This example follows a nanobody, a single-domain antibody fragment of 118 residues, as it was altered against an antibiotic biosynthesis monooxygenase from Gammaproteobacteria. Every structure and every binding effect described here was computed, not measured; plausible as they are, the effects are predictions only. Residues are numbered sequentially along each chain shown, not by an antibody scheme.

Target: MSAPDTPLVFYVKLQVKPERVQDWLDALHTLVDRMADEPAFVSCDLHRDAQDPTLFTLYERWNEASVEDFLAHQSTDYRAAYDALLPELLQRPREPQVLELLQSWR

Starting design: QVQLVESGGGLVQAGGSLRLSCAASGSTISIYNMGWYRQAPGKQRDFLAVININGGTYYADSVKGRFTISRDNAKNTAYLQMNSLKVEDTAVYYCAAYKPFFFGGWYWGQGTQVTVSS

Computed backbone of the complex, before any changes:
Amino acid sequence: MSAPDTPLVFYVKLQVKPERVQDWLDALHTLVDRMADEPAFVSCDLHRDAQDPTLFTLYERWNEASVEDFLAHQSTDYRAAYDALLPELLQRPREPQVLELLQSWR
Amino acid sequence: QVQLVESGGGLVQAGGSLRLSCAASGSTISIYNMGWYRQAPGKQRDFLAVININGGTYYADSVKGRFTISRDNAKNTAYLQMNSLKVEDTAVYYCAAYKPFFFGGWYWGQGTQVTVSS
């Protein structure tokens, strides 16, 4: 079992309330700034859907061996603060997927 | 599916205390973050407090120092201790449960009315 060879990958879809987009972006930047200091953090790409200005995706990569190991590190105050705001900022709960890398082309 | 029922609301004089309970069924709360929110008539719902699965807490500035969230996983119940109540604390109070990060939706109780009289 080796975390360095294949990072743990999440794809997270977020449908944000139209009137709260900037509030959500601010909350996300605060969260990601703290997450970027974590030892296991590799990257987080934020995209906005080209047609729907309220639909966003996060593409996250982490040096964790498993989802279980990743979840063991989720009890931080800044994650709790971010997660608690989401019912007021999002139209619906996040839609996360756990992904397995099969192949990369450069 | 977790189901949530709040209790402990009622009428209380300003300066008084109330303890709200959020009893869960259908699932253990040990896998959920538990939160308290409130909504006064004509206002948006406000976040008040959250307690993580490992016991970490975070509070809105408006209630910090006056309200305390706690959980008792053995009784499958979360609590909100409210001290030094003010008339502006009058609202319907809601309990919520959700998994950290990427599992499940938001589960809400029906709400319990808290009325603070001067």
């Amino acid at each position: 079992m080796s975390a360095p060879d294949t990072p743990l990958v999440f794809y997270v879809k977020l449908q944000v309330k139209p009137e709260r987009v900037q509030d959500w972006l601010d909350a996300l930047h605060t969260l990601v700034d703290r997450m970027a200091d974590e030892p296991a953090f590799v990257s987080c790409d934020l995209h906005r859907d080209a047609q729907d200005p309220t639909l966003f995706t996060l593409y996250e990569r982490w040096n964790e061996a498993s989802v279980e190991d990743f979840l063991a590190h989720q009890s931080t105050d800044y994650r709790a603060a971010y997660d608690a705001l989401l019912p007021e900022l999002l139209q619906r709960p996040r839609e996360p997927q756990v992904l397995e890398l099969l192949q990369s082309w450069r | 599916q977790v189901q949530l029922v709040e209790s402990g609301g009622g009428l209380v004089q300003a300066g008084g205390s109330l303890r709200l309970s959020c009893a869960a069924s259908g699932s253990t709360i040990s896998i959920y973050n538990m939160g308290w929110y409130r909504q006064a008539p004509g206002k948006q719902r406000d976040f008040l407090a959250v307690i993580n699965i490992n016991g970490g807490t975070y509070y809105a500035d408006s209630v910090k120092g006056r309200f305390t969230i706690s959980r008792d996983n053995a009784k499958n119940t979360a609590y909100l201790q409210m001290n030094s109540l003010k008339v502006e604390d009058t609202a319907v109070y809601y309990c919520a449960a959700y998994k950290p990060f990427f599992f499940g939706g938001w589960y809400w109780g029906q709400g319990t009315q808290v009325t603070v009289s001067s």

In the starting model, the nanobody lay against helical segments of the target, with strand and loop residues alongside. Its CDR3 supplied most of the contact. The binder's Phe101, Phe102 and Phe103 reached a largely greasy patch that included the target's Phe10, Val67, Phe70, Leu71 and Pro96. The binder's Trp106 covered the target's Leu86, Pro87, Leu90, Arg92 and Pro93, while Tyr98 lay against Asp83 and Ala84. From CDR2, Val50, Asn52 and Tyr58 touched the target's alanines at 84, 80 and 81. The framework helped too: Tyr37 hydrogen-bonded to the backbone of Ala84, Phe47 touched the same alanine, Arg45 formed a salt bridge with Glu88, and Trp108 met Pro87. In each round, one or two mutations were made to the best design so far, called the parent.

The first round made two CDR3 mutations, p.Phe101Lys and p.Trp106Ile. Together they were predicted to weaken binding severely, so the parent stayed as it was. Phe101 had touched the target's Phe10 and Phe70, with backbone hydrogen bonds to Asp83 and Arg94, and Trp106 had covered the Leu86 to Pro93 region. The model could place neither replacement reliably. Losing two aromatic side chains at once may be the reason, but the pair cannot be separated.

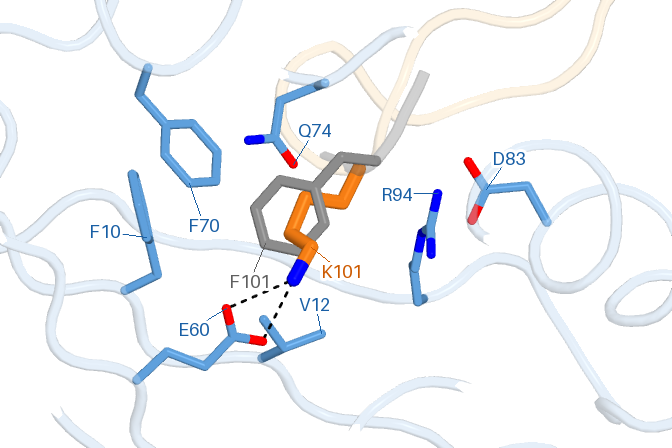
The p.Phe101Lys mutation, with the old side chain in gray, the new one in orange and target residues, including Phe10, Phe70, Asp83 and Arg94, in blue. Dashes in these pictures mark polar contacts in a single prediction; the text counts only contacts that most of the models share.

The next round made p.Phe101Asn alone. The predicted effect was close to neutral, and the parent was kept. Asn101 exchanged the contacts with the target's Phe10 and Phe70 for Leu71 and Gln74, and its backbone kept the hydrogen bond to Arg94 but not the one to Asp83. The new contacts may roughly have offset the lost ones.

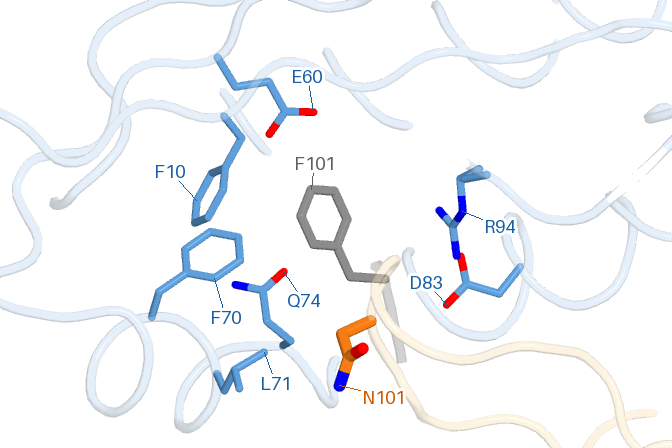
The p.Phe101Asn mutation, with the target's Phe70, Leu71, Gln74, Asp83 and Arg94 among the residues drawn.

Then came p.Trp106Glu, also in CDR3. In silico it underperformed the parent by a wide margin and was dropped. Trp106 had spread over the target's Leu86, Pro87, Leu90, Arg92 and Pro93; Glu106 had no dependable placement. A small charged side chain probably cannot replace a broad aromatic one on a surface rich in leucine and proline.

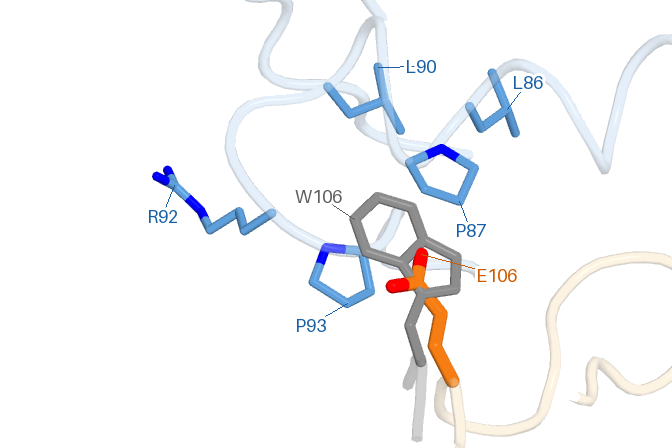
The p.Trp106Glu mutation beside the target's Leu86, Pro87, Leu90, Arg92 and Pro93.

The following round paired p.Tyr58Asn in CDR2 with p.Phe101Leu in CDR3. The modelled interface improved, and the double mutant became the new parent. Tyr58 had only touched the target's Ala81; Asn58 kept that contact and added a hydrogen bond to the backbone of Asp77. Leu101 gave up Phe10 but kept Phe70, gained Leu71, Gln74 and Arg79, and retained both backbone hydrogen bonds. Either change could account for the gain, since neither was tried alone.

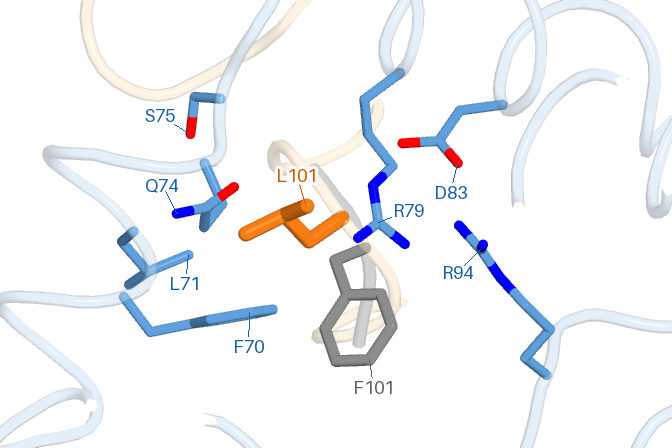
The p.Phe101Leu mutation, with the target's Phe70, Leu71, Gln74, Arg79, Asp83 and Arg94 among the residues drawn.

In this new parent, p.Trp106Glu was made again. It was predicted to diminish binding, though less drastically than before, and it was not carried forward. This time the glutamate was placed, but of the five target residues that Trp106 had covered it touched only Pro93. The loss of aromatic surface again seems the likeliest cause.

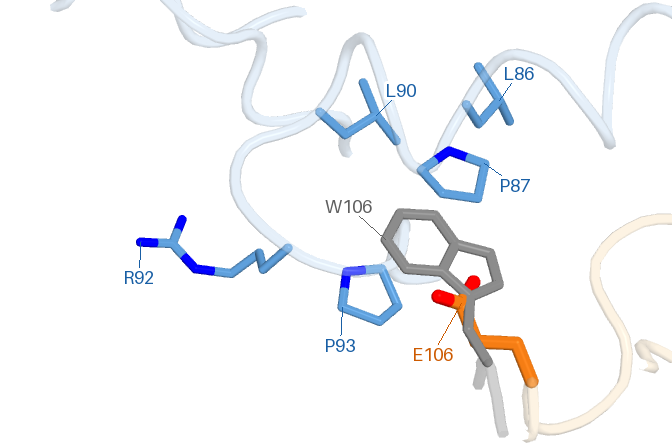
The p.Trp106Glu mutation in the later parent, with the target's Leu86, Pro87, Leu90, Arg92 and Pro93.

Next, p.Phe103Ile changed another CDR3 residue. The modelled interface deteriorated, and the parent stood. Phe103 had been buried among the target's Phe10, Val67, Phe70, Leu71 and Val98, whereas Ile103 reached only Leu71. The binder's Ile53 picked up a contact with Ser75. Isoleucine is greasy too, so the shortfall may lie in its smaller size and missing ring.

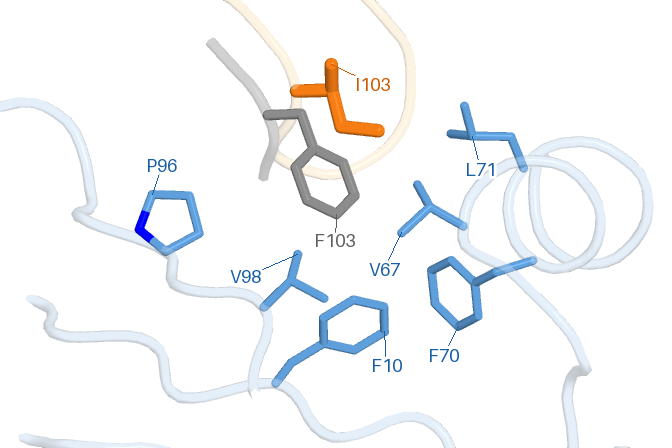
The p.Phe103Ile mutation near the target's Phe10, Val67, Phe70, Leu71, Pro96 and Val98.

CDR2 was the site of p.Val50Met. The predicted effect was strongly negative, and the parent was retained. Val50 had touched the target's Ala84; Met50 touched both Ala80 and Ala84. The contact list therefore does not explain the drop, though the longer side chain may fit poorly there.

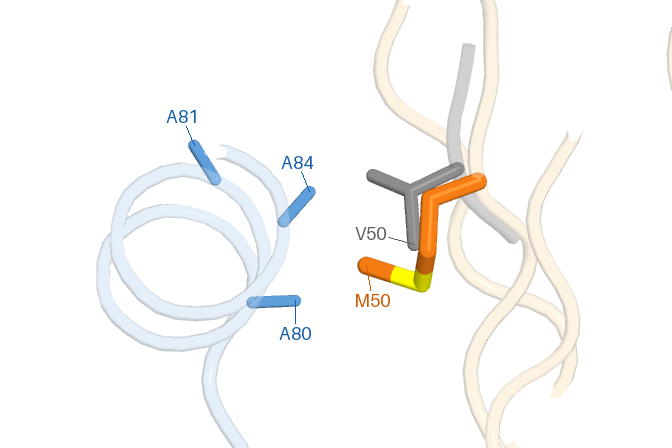
The p.Val50Met mutation beside the target's Ala80, Ala81 and Ala84.

Back in CDR3, p.Phe102Val was made. It was predicted to weaken binding greatly, and the parent went on unchanged. Phe102 had met the target's Phe10, Val12, Phe70, Arg94 and Pro96; Val102 kept only Pro96. Elsewhere, the binder's Trp106 lost Pro93, while its Gln44 gained a hydrogen bond to the target's Glu19. Valine is probably too small to fill the space of a phenylalanine.

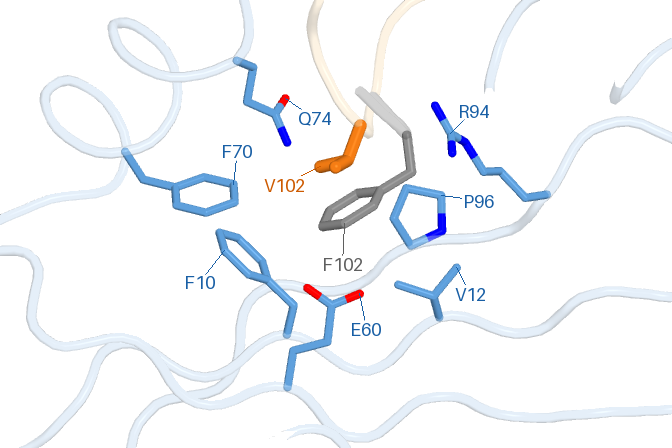
The p.Phe102Val mutation, with the target's Phe10, Val12, Phe70, Arg94 and Pro96 among the residues drawn.

Two mutations followed together, p.Val50Leu in CDR2 and p.Gly105Val in CDR3. The pair fell far behind the parent in silico and was set aside. Val50 had rested on the target's Ala84, and Gly105 had come only marginally near Pro93. Neither new side chain could be placed with any certainty. Both are larger than what they replaced, which may matter, but the round cannot say which did the harm.

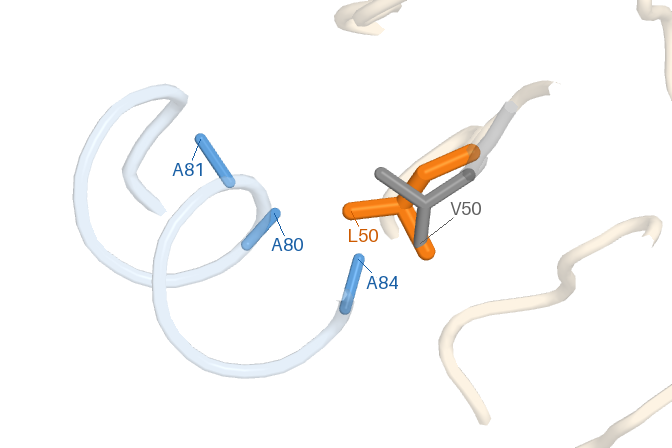
The p.Val50Leu mutation beside the target's Ala80, Ala81 and Ala84.

The next pair was p.Asn58Thr in CDR2 and p.Trp106Met in CDR3. Binding was predicted to weaken, so the parent remained. Thr58 kept the target's Ala81 but lost the hydrogen bond to the backbone of Asp77, and Met106 held only Pro87. The binder's Val50 moved from Ala84 to Ala80, Asn52 lost its hydrogen bond to Asp77, and Phe103 lost Leu71. Lost polar and aromatic contacts are both plausible causes, and this round does not separate them.

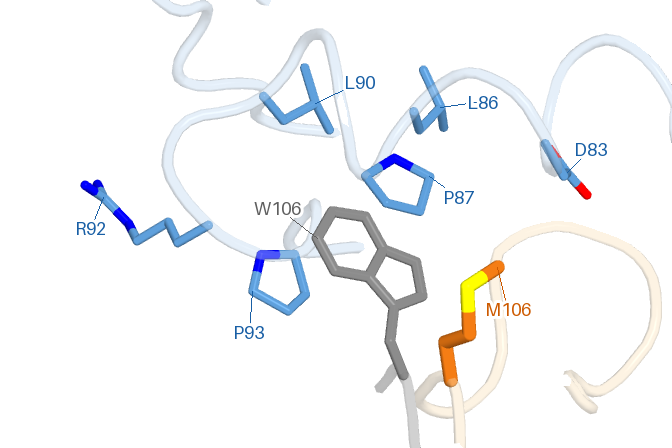
The p.Trp106Met mutation with the target's Asp83, Leu86, Pro87, Leu90, Arg92 and Pro93.

A charge was introduced in CDR3 by p.Phe102Glu. In the model, binding suffered badly, and the parent was kept. Glu102 formed a salt bridge with the target's Arg94 and still touched Pro96, but it lost Phe10, Val12 and Phe70 and came close to Glu60, which carries the same charge. The salt bridge apparently did not make up for the lost greasy contact and the nearby repulsion.

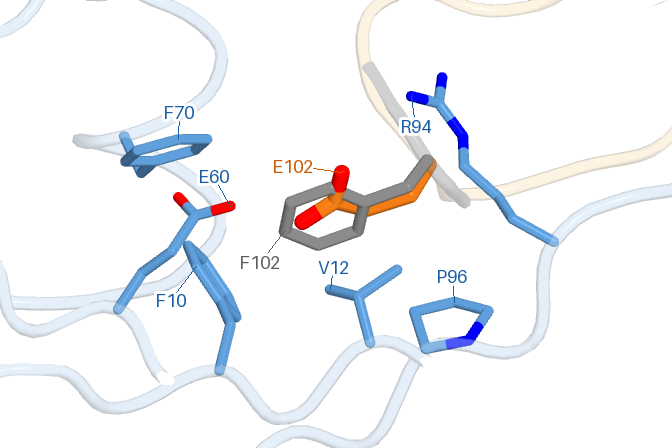
The p.Phe102Glu mutation near the target's Phe10, Val12, Glu60, Phe70, Arg94 and Pro96.

Another CDR3 mutation, p.Tyr98Phe, removed a single hydroxyl group. It outperformed the parent in silico and replaced it. Both side chains touched the target's Asp83 and Ala84, so the contacts do not explain the gain. Tyr98 had shown no hydrogen bond to the target, and leaving a polar group without a partner may have carried a cost.

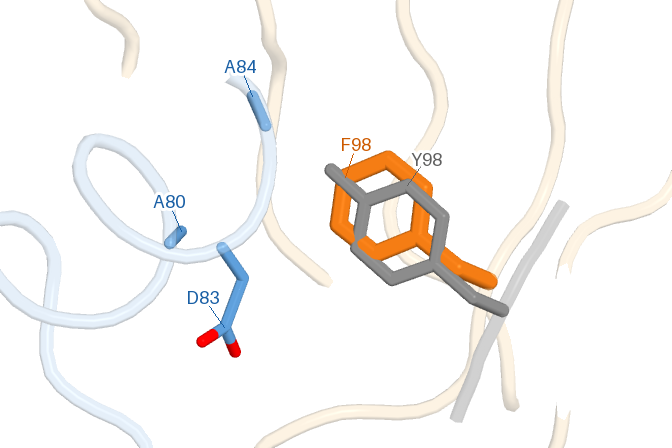
The p.Tyr98Phe mutation beside the target's Ala80, Asp83 and Ala84.

Also in CDR3, p.Gly104Pro was made. The predicted effect was negative, and the parent held its place. Gly104 had come only marginally near the target's Pro93, and Pro104 had no lasting contact at all. Around it, the binder's Asn52 lost its hydrogen bond to Asp77, and Phe102 lost Val12 and Arg94, despite new contacts from Val50, Ile53 and Asn54. Proline is stiffer than glycine, which may have disturbed the loop.

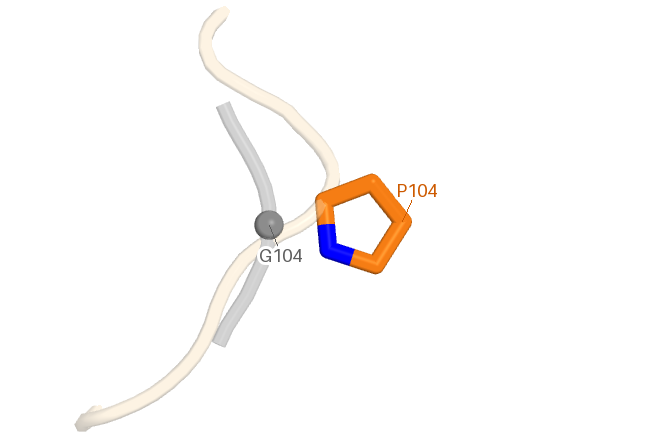
The p.Gly104Pro mutation, with no target residue close enough to be drawn.

In CDR2, p.Val50Trp came next. The modelled interface deteriorated sharply, and the parent was untouched. Trp50 kept no steady contact with the target, where Val50 had touched Ala84. The binder's Asn58 lost both Ala81 and its hydrogen bond to the backbone of Asp77, and Phe47 lost Leu85. Tryptophan is probably too bulky for this spot.

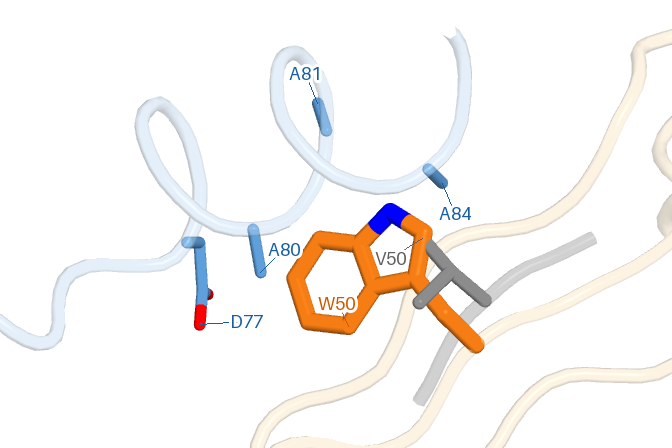
The p.Val50Trp mutation with the target's Asp77, Ala80, Ala81 and Ala84.

The mutation p.Trp106Met then returned, this time alone. It was predicted to diminish binding, and the parent stayed. Met106 again kept the target's Pro87 while losing Leu86, Leu90, Arg92 and Pro93. The binder's Asn52 also lost its hydrogen bond to Asp77, and Phe102 lost Phe70. Methionine is greasy but has no broad ring, a likely reason that it covered less.

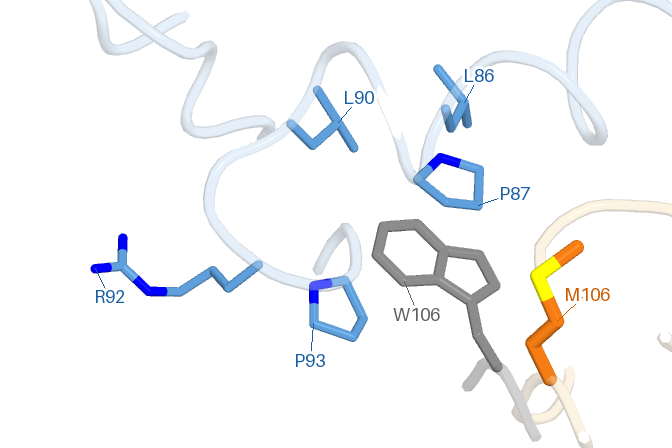
The p.Trp106Met mutation in the later parent, with the target's Leu86, Pro87, Leu90, Arg92 and Pro93.

Two positions changed at once with p.Val50Trp in CDR2 and p.Phe102Ile in CDR3. The double mutant was predicted to bind far more weakly than the parent, which was kept. Neither new side chain had a trustworthy position against the target. Trp50 had already fared very poorly alone, so bulk there may be enough to explain the result; what Ile102 added is unknown.

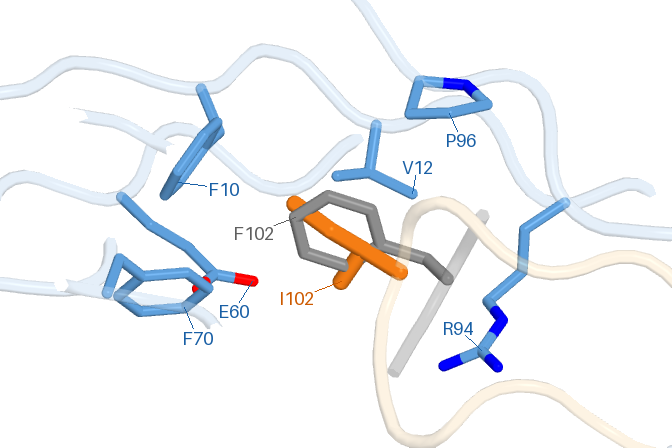
The p.Phe102Ile mutation near the target's Phe10, Val12, Glu60, Phe70, Arg94 and Pro96.

Another pair joined p.Gly56Met in CDR2 to p.Phe102Gln in CDR3. In silico it underperformed the parent and went no further. Met56 settled on the target's Asp77, which Gly56 had only just approached. Gln102 kept Arg94 and gained a hydrogen bond to the backbone of Asp83, but lost Phe10, Val12, Phe70 and Pro96. Replacing a greasy ring with a polar chain may account for the loss, although the two mutations were not separated.

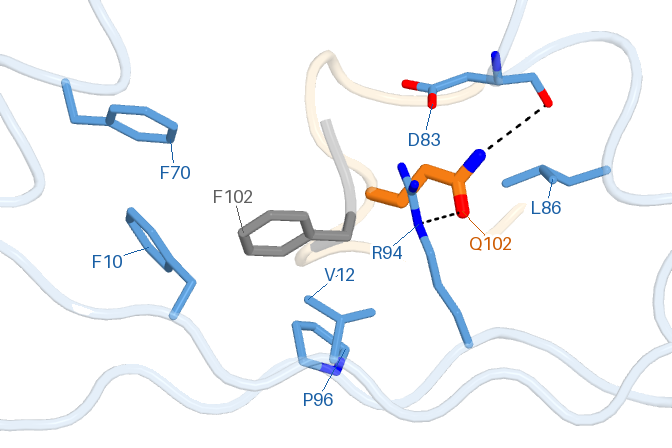
The p.Phe102Gln mutation, with the target's Phe10, Val12, Phe70, Asp83, Arg94 and Pro96 among the residues drawn.

The round after that made p.Asn52Ser in CDR2. It was predicted to strengthen binding and became the parent. Asn52 had hydrogen-bonded to the target's Asp77; Ser52 kept that bond and also lay against the aspartate. The binder's Asn54 gained hydrogen bonds to Asp77 and to the backbone of Ser75, and Pro100 met Ser75. In exchange, Asn58 lost its hydrogen bond to the backbone of Asp77, Phe102 lost Phe70, and Trp106 lost Leu86. The smaller serine may have let this edge settle more closely.

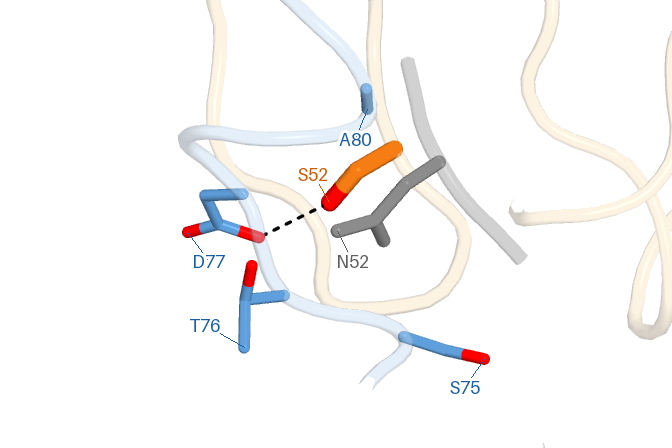
The p.Asn52Ser mutation beside the target's Ser75, Thr76, Asp77 and Ala80.

In the next round, p.Phe98Glu put an acid in CDR3. Predicted binding collapsed, and the parent was left as it was. Phe98 had touched the target's Asp83 and Ala84, but Glu98 could not be placed with confidence. Repulsion between the new glutamate and Asp83 is a likely cause.

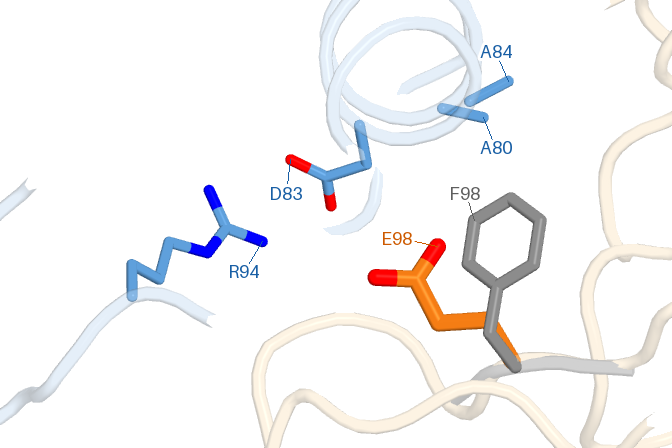
The p.Phe98Glu mutation, laid onto the parent's pose, with the target's Ala80, Asp83, Ala84 and Arg94.

That was the last round, and the overall best design was the parent it left standing. This design carries p.Asn52Ser, p.Tyr58Asn, p.Tyr98Phe and p.Phe101Leu, and is predicted to bind far better than the starting design.

Final design: QVQLVESGGGLVQAGGSLRLSCAASGSTISIYNMGWYRQAPGKQRDFLAVISINGGTNYADSVKGRFTISRDNAKNTAYLQMNSLKVEDTAVYYCAAFKPLFFGGWYWGQGTQVTVSS

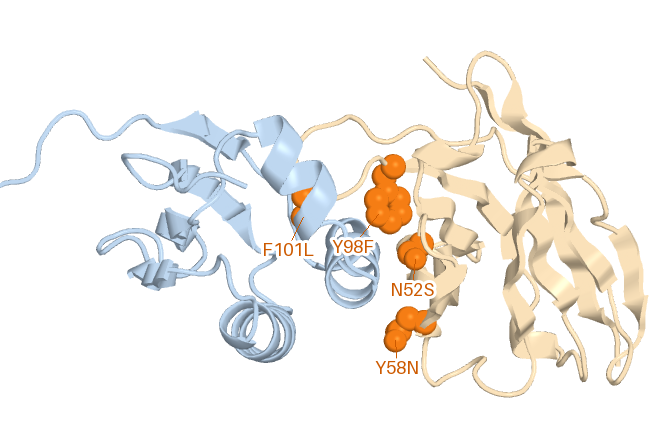
The whole final complex, with the target in pale blue, the binder in pale orange and the side chains that differ from the start as orange spheres.

Taken together, the predictions favor a binder that presses a greasy, mostly aromatic CDR3 onto this target and lines its CDR2 edge with small or polar side chains. Phenylalanine is favored at 102 and 103, against the target's Phe10, Val12, Val67, Leu71, Val98 and Pro96. At 102, valine and glutamate each did much worse alone, while isoleucine and glutamine failed only in pairs; at 103, isoleucine was the one alternative tried. Position 106 calls for tryptophan, since glutamate and methionine each did worse alone. Phenylalanine is preferred at 98, and an acid should be avoided there, beside Asp83.

Leucine at 101 and asparagine at 58 are reasonable choices, but they arrived together, so their separate worth is unknown. In CDR2, serine at 52 suits Asp77, and valine at 50 suits the tight ground by Ala84; methionine and tryptophan there were each predicted to be very harmful alone. Glycine is favored over proline at 104, while positions 56 and 105 were changed only in pairs and remain open. Lastly, the target's Glu60, Asp83 and Glu88 argue against adding acids nearby. The binder's own Asp46 lies close to Glu88 in the final model, a possible weakness that no round tested.